The target is a peptidyl-prolyl cis-trans isomerase from Bacteroidia: MRKISFLIALMLTSAMAFSQSTKVLIETTKGNITVVLYDDTPLHRDNFVKLAESGFYEGLLFHRVIKNFMIQGGDPMSKDAAPNARLGNGDPGYTIPAEIVYPKHFHKKGALAAARTGDNVNPERRSSGSQFYIVQGQPYTDMKLDQYEKALGRTFTTKERDAYATIGGTPHLDNQYTVFGEVVEGLGVVDKIAAVETGVADRPVEDVKIIKMTVLKEEANEKKPEATAQNDKSDKKPEKTKKAKKTKDSKKK

The starting design is a 67-residue minibinder: MSVKEEVKPLLRKAQKMASANLNDRGEIEEFEKLLDAFEKVKDKGDEALEELKEKIEEFIKKVEEQQ

Structure prediction before any mutation:
């Protein structure tokens, strides 16, 4: 009994101690997008970071964009692709187990999610190792959201209804795809990319390229006072956001 | 099981089909029209619901043929 309680407390402490804001700056030929990656989708977070740091995404296209829906990229075959090349079938040679954390993570505008193959060949809903999309979506009226609830037997949370009714999203994708992050800067760039002229298979007529991805990790503020060895007073708030967390000049990257 | 209760699982399947492989906006819009239709006929008896059931099945077949 006491060992179980100790393990639970240790797990909570470890999660708090390693909670970092992992952000990725995505430079594109249409402007910059900054995403934050969710800590509770660690397989997707760590894979996205790995690919970004290795330069995997450099020169890849947003090869499929659909206004009022999403922008999709990360196909390695899109690098230096001819104007008429068929795209969307490439991957890095592996898939990732699903990390569907619904309803906490949902397809609001700006959601970063992993593309995947359909259920009939992929019943476990494993994600592409590299292909991702960013939701643009559209706003929904309360009447339309009520129709979703009544017809499908789903219940939107307050957060879902607020987001879908204001900034919009793609509620039909919820609980079916892994959402592993969200846009924190550059939603206007997402709109610009989604609105470009497209040709066959929704490919932009003028390619939209990923120039570079830069992983932005805040240094952990890990210099704890000696008192943290005593857990009698879980003083979790005093030292986490103090001036020691200097994040100014991140725009200089 | 009532026809209404038979229609809801088909709508859930239609949603999954519209979402498969991030299908295009046209399939999503067509699915949302099926939701509108359900709202209009859900209390109008079994004949209306059977017609809707057939439309949903046609949508599912159409999307399957495009894969």
């Amino acid at each position: 009994m006491r060992k179980i309680s100790f393990l639970i407390a240790l797990m909570l402490t470890s999660a708090m101690a390693f909670s970092q804001s992992t952000k990725v700056l995505i430079e594109t030929t249409k402007g910059n997008i900054t995403v934050v990656l969710y800590d509770d989708t660690p397989l997707h977070r760590d894979n996205f970071v790995k690919l970004a740091e290795s330069g995997f995404y450099e020169g890849l296209l947003f090869h499929r964009v659909i206004k009022n829906f999403m922008i999709q990229g990360g196909d390695p075959m899109s690098k230096d692709a001819a104007p008429n090349a068929r795209l969307g079938n490439g991957d890095p040679g592996y898939t990732i187990p699903a990390e569907i954390v619904y309803p906490k993570h949902f397809h609001k505008k700006g959601a970063l999610a992993a593309a995947r193959t359909g259920d009939n060949v992929n019943p476990e809903r494993r994600s592409s190792g590299s292909q991702f999309y960013i939701v643009q979506g559209q706003p929904y009226t309360d009447m339309k959201l009520d129709q979703y609830e009544k017809a499908l037997g789903r219940t939107f949370t307050t957060k879902e209804r607020d987001a879908y009714a204001t900034i919009g999203g793609t509620p039909h994708l919820d609980n079916q795809y892994t959402v592993f992050g969200e846009v924190v800067e550059g939603l206007g760039v997402v709109d610009k990319i989604a609105a470009v002229e497209t040709g066959v298979a929704d490919r932009p007529v003028e390619d939209v390229k990923i120039i570079k991805m830069t992983v932005l990790k805040e240094e952990a503020n890990e210099k704890k006072p000696e008192a943290t060895a005593q857990n009698d007073k879980s003083d979790k708030k005093p030292e986490k956001t103090k001036k020691a967390k200097k994040t100014k000049d991140s725009k200089k990257k | 099981m009532s026809v209404k209760e038979e229609v809801k699982p088909l709508l859930r399947k239609a949603q999954k089909m519209a979402s498969a492989n991030l299908n295009d906006r046209g399939e999503i819009e067509e699915f949302e029209k099926l939701l509108d239709a359900f709202e209009k006929v859900k209390d109008k008896g079994d004949e209306a619901l059977e017609e809707l059931k057939e439309k949903i099945e046609e949508f599912i077949k159409k999307v399957e043929e495009q894969q």

The site includes a pocket lined by target Arg64, Phe69, Tyr133, Leu173 and Tyr177, and a surface formed by His172 and the helical stretch from Gln147 to Leu152. Binder helices 1 and 2 lie on that surface, and the loop between them puts Leu22 in the pocket. Below, residues numbered up to 42 are the binder's, and those from 64 upward are the target's. Every structure and binding outcome here is computed rather than measured. Each step modifies the reference, meaning the best design so far.

We begin with alanine 20 to threonine and phenylalanine 38 to aspartate. The result is expected to be a much weaker binder. Loop residue Ala20 only grazes the target, while Phe38 in helix 2 rests on Ala151. The variant cannot be placed reliably, so neither substitution can be singled out.

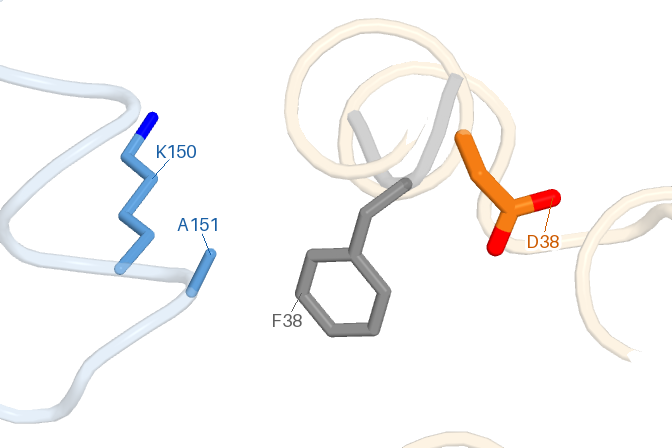
Phenylalanine 38 to aspartate near target Lys150 and Ala151, overlaid on the earlier pose, with the old side chain gray, the new orange and target residues blue. In every panel, a dashed line is a polar contact in that particular model; some don't hold up in repeat predictions, and the text doesn't count them.

Arginine 25 to tyrosine with phenylalanine 38 to lysine is also expected to bind far more weakly. Arg25, in helix 2, originally brushes Ile66 and Asn68, but the variant has no dependable pose. Both steps put a charge at position 38, suggesting that Ala151 prefers a nonpolar partner.

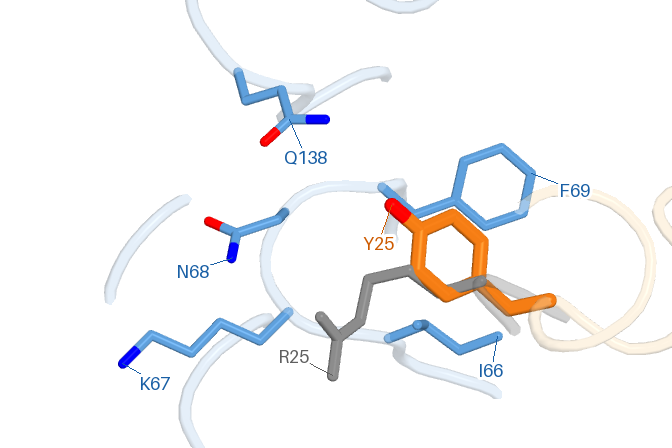
Arginine 25 to tyrosine near target Ile66, Asn68 and Phe69.

Next come leucine 11 to methionine, glutamine 15 to methionine and phenylalanine 31 to histidine. A much weaker binder is expected. No convincing complex emerges, perhaps because methionine cannot reproduce the hydrogen bond from Gln15 in helix 1 to the His172 backbone, or because histidine is too polar to replace Phe31 against Tyr148 and Leu152.

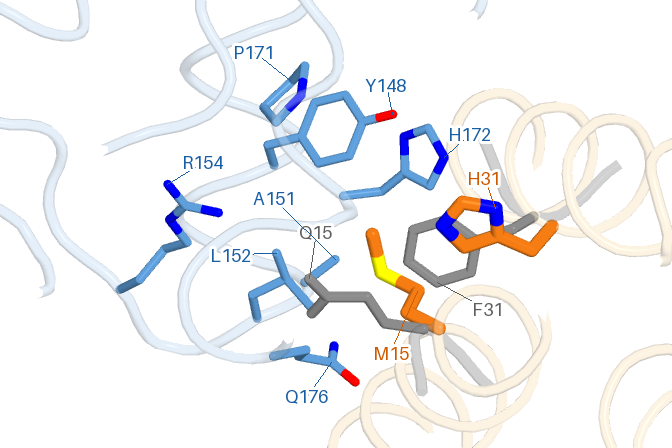
Glutamine 15 to methionine and phenylalanine 31 to histidine near target Tyr148, Leu152 and His172.

Changing aspartate 24 to glycine and lysine 42 to glutamate is expected to give a much stronger binder. Both sit in loops. Lys42 faces the like-charged target Lys150, whereas Glu42 forms a salt bridge with it. Position 24 still only skims Arg64 and Ile66. Elsewhere, Leu11 and Phe38 gain packing and Glu39 hydrogen-bonds to Gln147, although Ser19 loses its bond to His172. Turning repulsion into attraction is the likeliest explanation, but glycine may also relax the loop. This design becomes the reference.

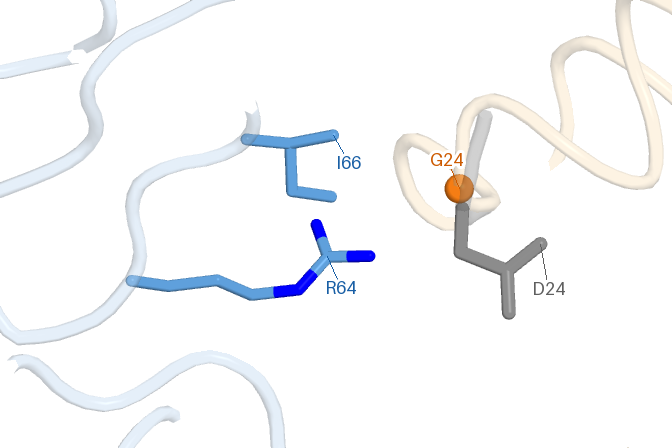
Aspartate 24 to glycine near target Arg64 and Ile66.

With aspartate 36 to glutamate, in helix 2, the design is expected to be a stronger binder. A hydrogen bond to Gln147 gives way to packing on that residue, and Leu35 gains contact with Ala151. The longer side chain may help the helices fit together. Glu36 is carried forward.

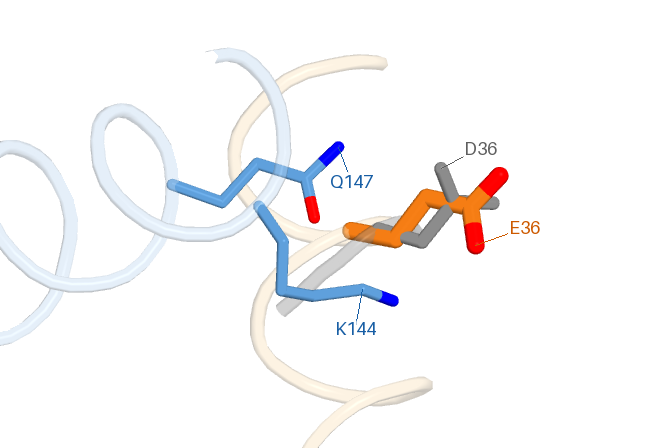
Aspartate 36 to glutamate near target Lys144 and Gln147.

The next step pairs arginine 12 to serine with alanine 18 to lysine, and a far weaker binder is expected. In the reference, these helix 1 residues lightly touch Leu152 and His172, respectively. Such marginal contacts do not explain why the variant lacks a reliable pose.

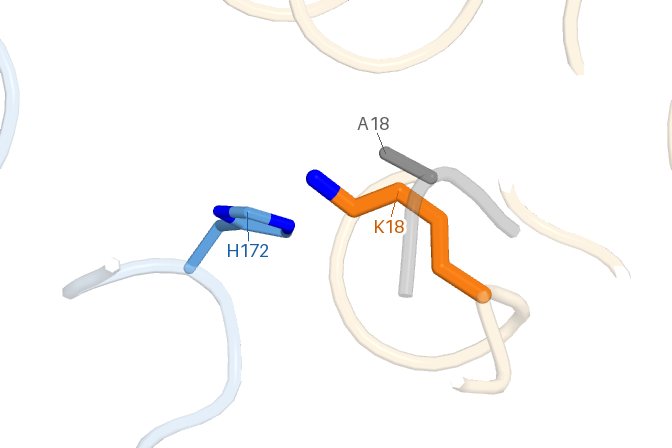
Alanine 18 to lysine beside target His172.

Arginine 12 to tryptophan with glutamine 15 to phenylalanine is expected to make a much weaker binder. Both rings meet Leu152, and Phe15 also reaches Tyr148 and His172. However, the hydrogen bonds from position 15 to His172 and from Ser19 to Tyr177 disappear, along with some packing by Leu11 and Ile28. Added hydrophobic surface apparently does not repay those losses.

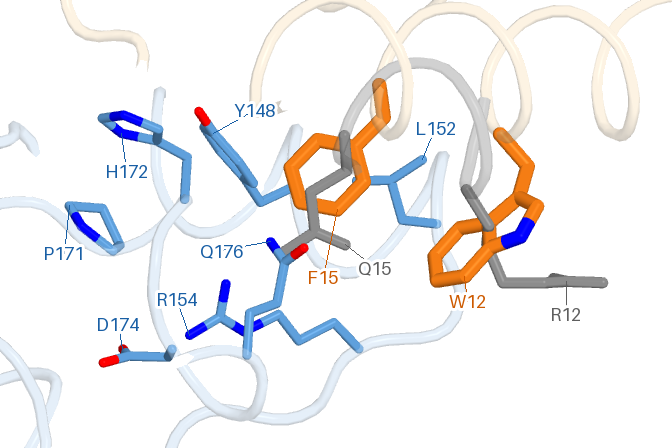
Arginine 12 to tryptophan and glutamine 15 to phenylalanine near target Tyr148, Leu152 and His172.

Now take serine 19 to leucine alone. This variant is expected to be a far weaker binder. Ser19, at the end of helix 1, sits against His172 and makes a backbone hydrogen bond to Tyr177. With leucine, the binder's placement becomes uncertain, probably because there is too little room.

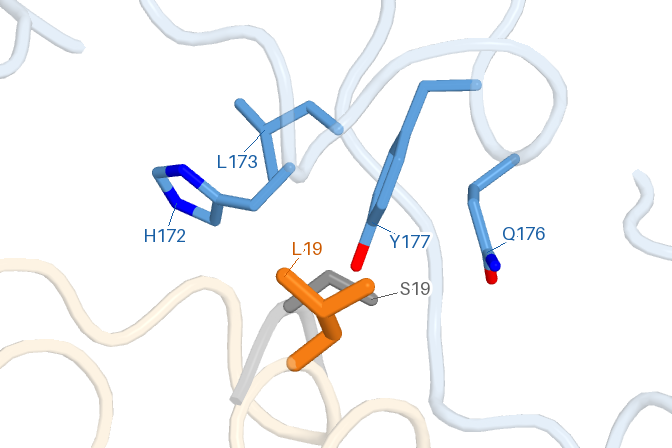
Serine 19 to leucine near target His172, Gln176 and Tyr177.

Glutamine 15 to asparagine, lysine 16 to arginine and serine 19 to alanine together are expected to give a stronger binder. Asn15 preserves the Leu152 contact and the His172 hydrogen bond, while Arg16 remains near the like-charged Arg125. Ala19 keeps the backbone bond to Tyr177 but leaves His172, which Phe31 now contacts. Smaller residues may let the binder settle around that histidine, though their contributions cannot be separated. All three enter the reference.

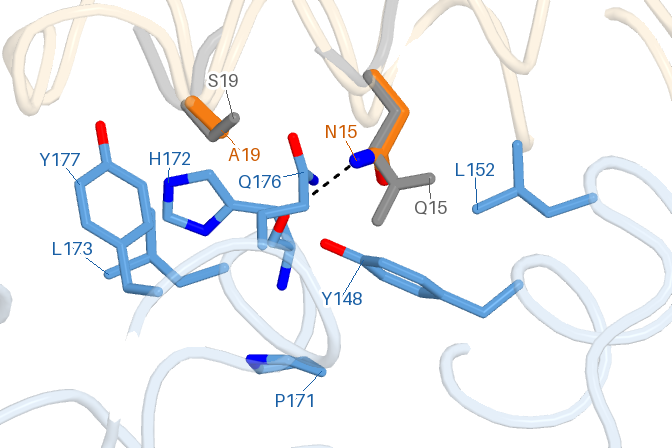
Glutamine 15 to asparagine and serine 19 to alanine near target Leu152, His172 and Tyr177.

For leucine 22 to methionine, arginine 25 to methionine and isoleucine 28 to valine, the expectation is a weaker binder. Met22 adds contact with Met70 but loses the backbone bond to Tyr177. Met25 trades Ile66 for Phe69, the shorter Val28 no longer reaches Phe69, and Phe31 loses His172. Looser packing by helix 2 may contribute.

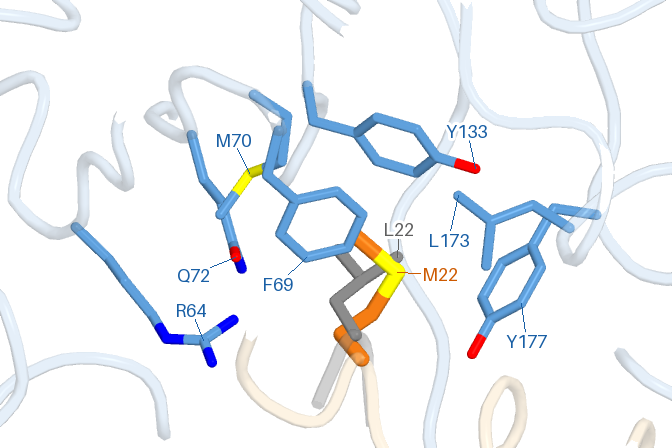
Leucine 22 to methionine among target Phe69, Met70, Tyr133 and Tyr177.

Alanine 20 to serine with arginine 25 to methionine leaves expected binding about the same. Ser20, like alanine, hardly meets the target, and Met25 exchanges Ile66 for Asn68 and Phe69. The reference stands.

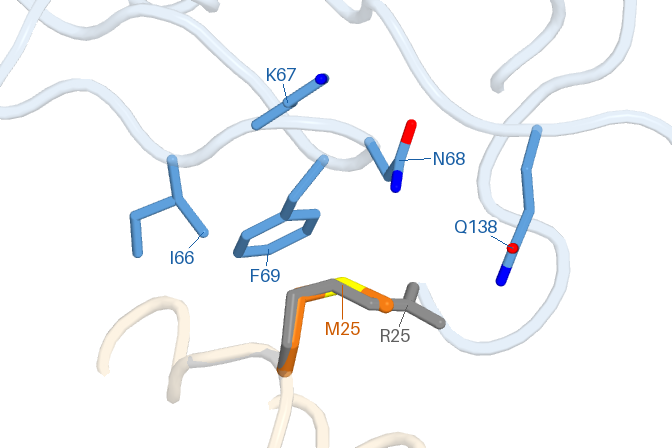
Arginine 25 to methionine near target Ile66, Asn68 and Phe69.

On its own, arginine 25 to methionine is expected to give a comparable binder and is not kept. The same exchange of contacts recurs. The earlier setback therefore more likely involves Met22, Val28 or the combination.

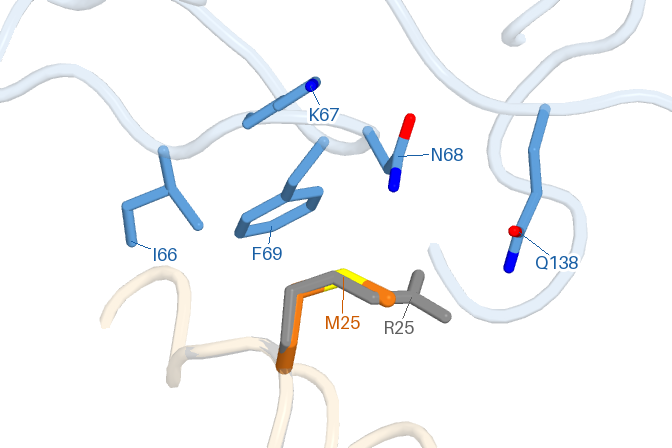
Arginine 25 to methionine beside the target stretch from Ile66 to Phe69.

Consider arginine 12 to lysine, arginine 25 to leucine and glutamate 39 to aspartate. The binder is expected to be neither stronger nor weaker. Lys12 stays on Leu152, Leu25 spreads across Ile66, Asn68 and Phe69, and Asp39 swaps a hydrogen bond with Gln147 for a salt bridge with Lys150. These changes seem to balance, and none is adopted.

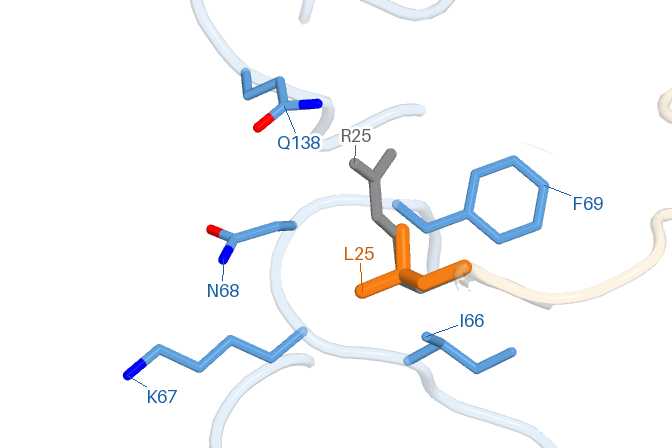
Arginine 25 to leucine near target Ile66, Asn68 and Phe69.

Asparagine 15 to tryptophan, arginine 16 to tyrosine and isoleucine 28 to serine are expected to produce a much weaker binder. The rings find new partners, with Tyr16 hydrogen-bonding to Arg116 and Asp119. Yet the binder shifts, Ser28 loses hold of Phe69 and His172, and positions 15, 19 and 21 lose hydrogen bonds to His172, Tyr177 and Gly118, respectively. Both added bulk and lost packing could be responsible.

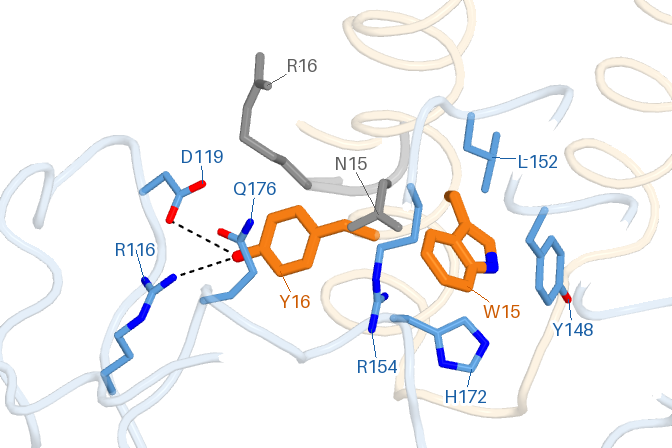
Asparagine 15 to tryptophan and arginine 16 to tyrosine near target Arg116, Asp119 and His172.

Alanine 20 to serine by itself is expected to bind about as well as the reference, which stays. Ser20 merely brushes Gly118, Asp119 and Tyr177, and a new hydrogen bond from Lys8 to the Lys150 backbone brings no evident benefit.

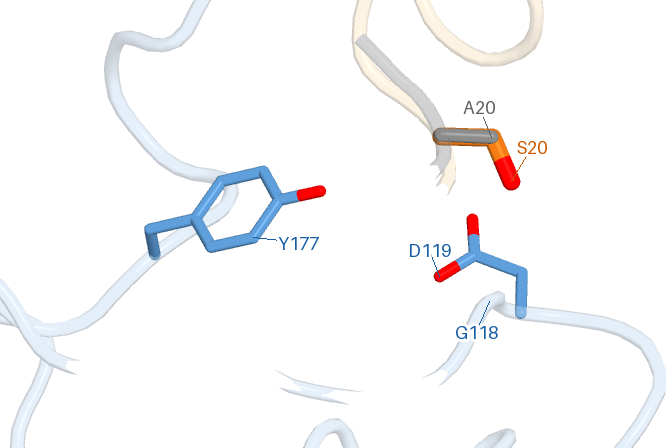
Alanine 20 to serine near target Gly118, Asp119 and Tyr177.

After lysine 8 to arginine, alanine 19 to serine and leucine 22 to alanine, the design is expected to be a weaker binder. Arg8 hydrogen-bonds to the Lys150 backbone and Ser19 to Gln176, while the Lys150 salt bridge passes from Glu42 to Glu39. Ala22, however, gives up leucine's packing and its backbone bonds to Arg64 and Tyr177. The vacated pocket is the most plausible cause.

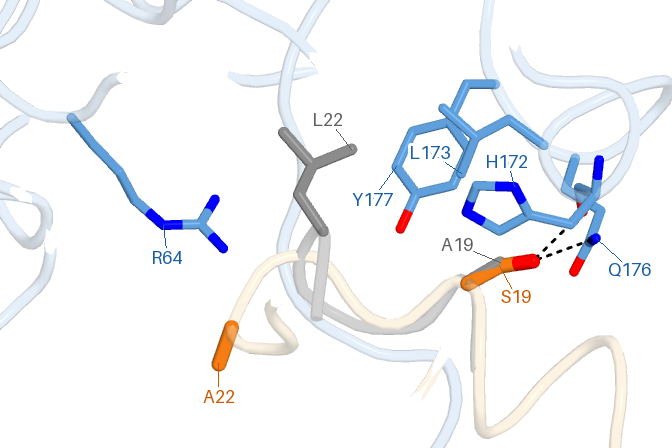
Leucine 22 to alanine and alanine 19 to serine near target Arg64, Gln176 and Tyr177, with the old binder overlaid on the new pose.

Asparagine 21 to lysine, in the loop, makes little difference to expected binding and is not retained. The hydrogen bond to the Gly118 backbone is lost, so it appears dispensable, while the backbone bond to Tyr177 survives.

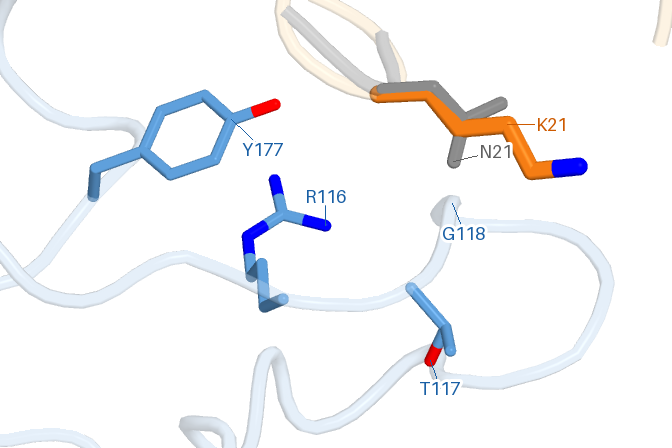
Asparagine 21 to lysine near target Gly118 and Tyr177.

Alanine 18 to isoleucine with leucine 22 to methionine is expected to give a binder of similar strength. The pose moves, and Ile18 presses on His172, which alanine only grazed. Met22 again reaches Met70 and loses the backbone bond to Tyr177. The pocket thus seems to accept methionine in this setting, but the reference is unchanged.

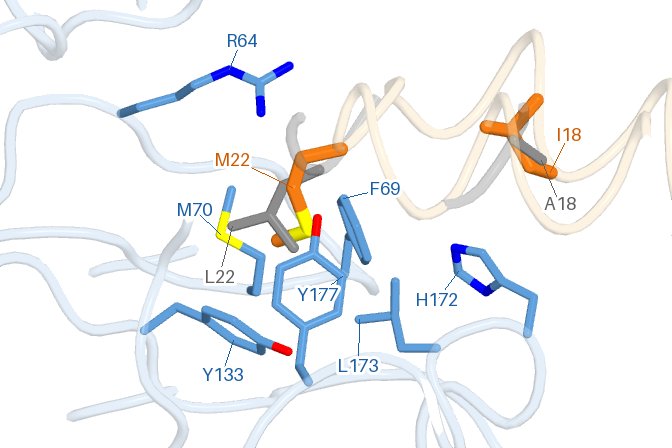
Leucine 22 to methionine and alanine 18 to isoleucine near target Met70, His172 and Tyr177.

The best design overall carries Asn15, Arg16, Ala19, Gly24, Glu36 and Glu42, has a confidently predicted interface, and is expected to be a much stronger binder than the start: MSVKEEVKPLLRKANRMAAANLNGRGEIEEFEKLLEAFEKVEDKGDEALEELKEKIEEFIKKVEEQQ

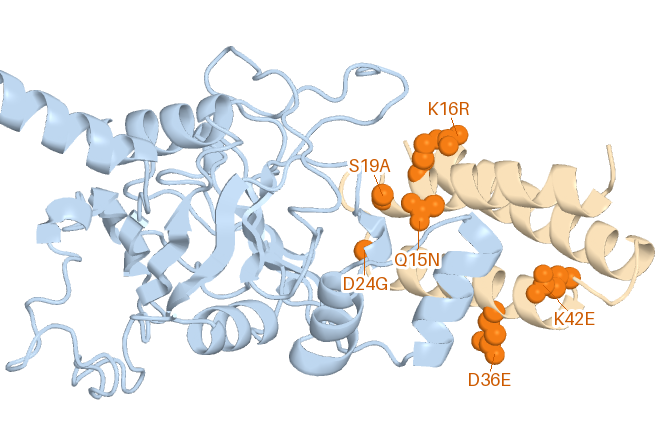
The final complex, with the target pale blue, the binder pale orange and side chains that differ from the start as orange spheres.

For this target, the predictions favor a sizeable hydrophobic residue such as leucine at binder position 22, with backbone hydrogen bonds from positions 19, 21 and 22 to target Tyr177. Along helix 2, they favor a nonpolar face of Ile28, Phe31, Leu35 and Phe38 over target Phe69, His172, Tyr148, Ala151 and Leu152. Glutamates border that face: position 42 complements Lys150, positions 36 and 39 meet Gln147, and the untested position 32 bonds to Tyr140 and Tyr148. Helix 1 fares best with an amide at 15 for the His172 backbone and a small residue at 19. Positions 21 and 25 tolerate some variety.

The clearest thing to avoid is bulk at 19. Combined substitutions also argue, less directly, against large nonpolar residues at 15, charge at 38, a positive charge at 42, and smaller side chains at 22 or 28.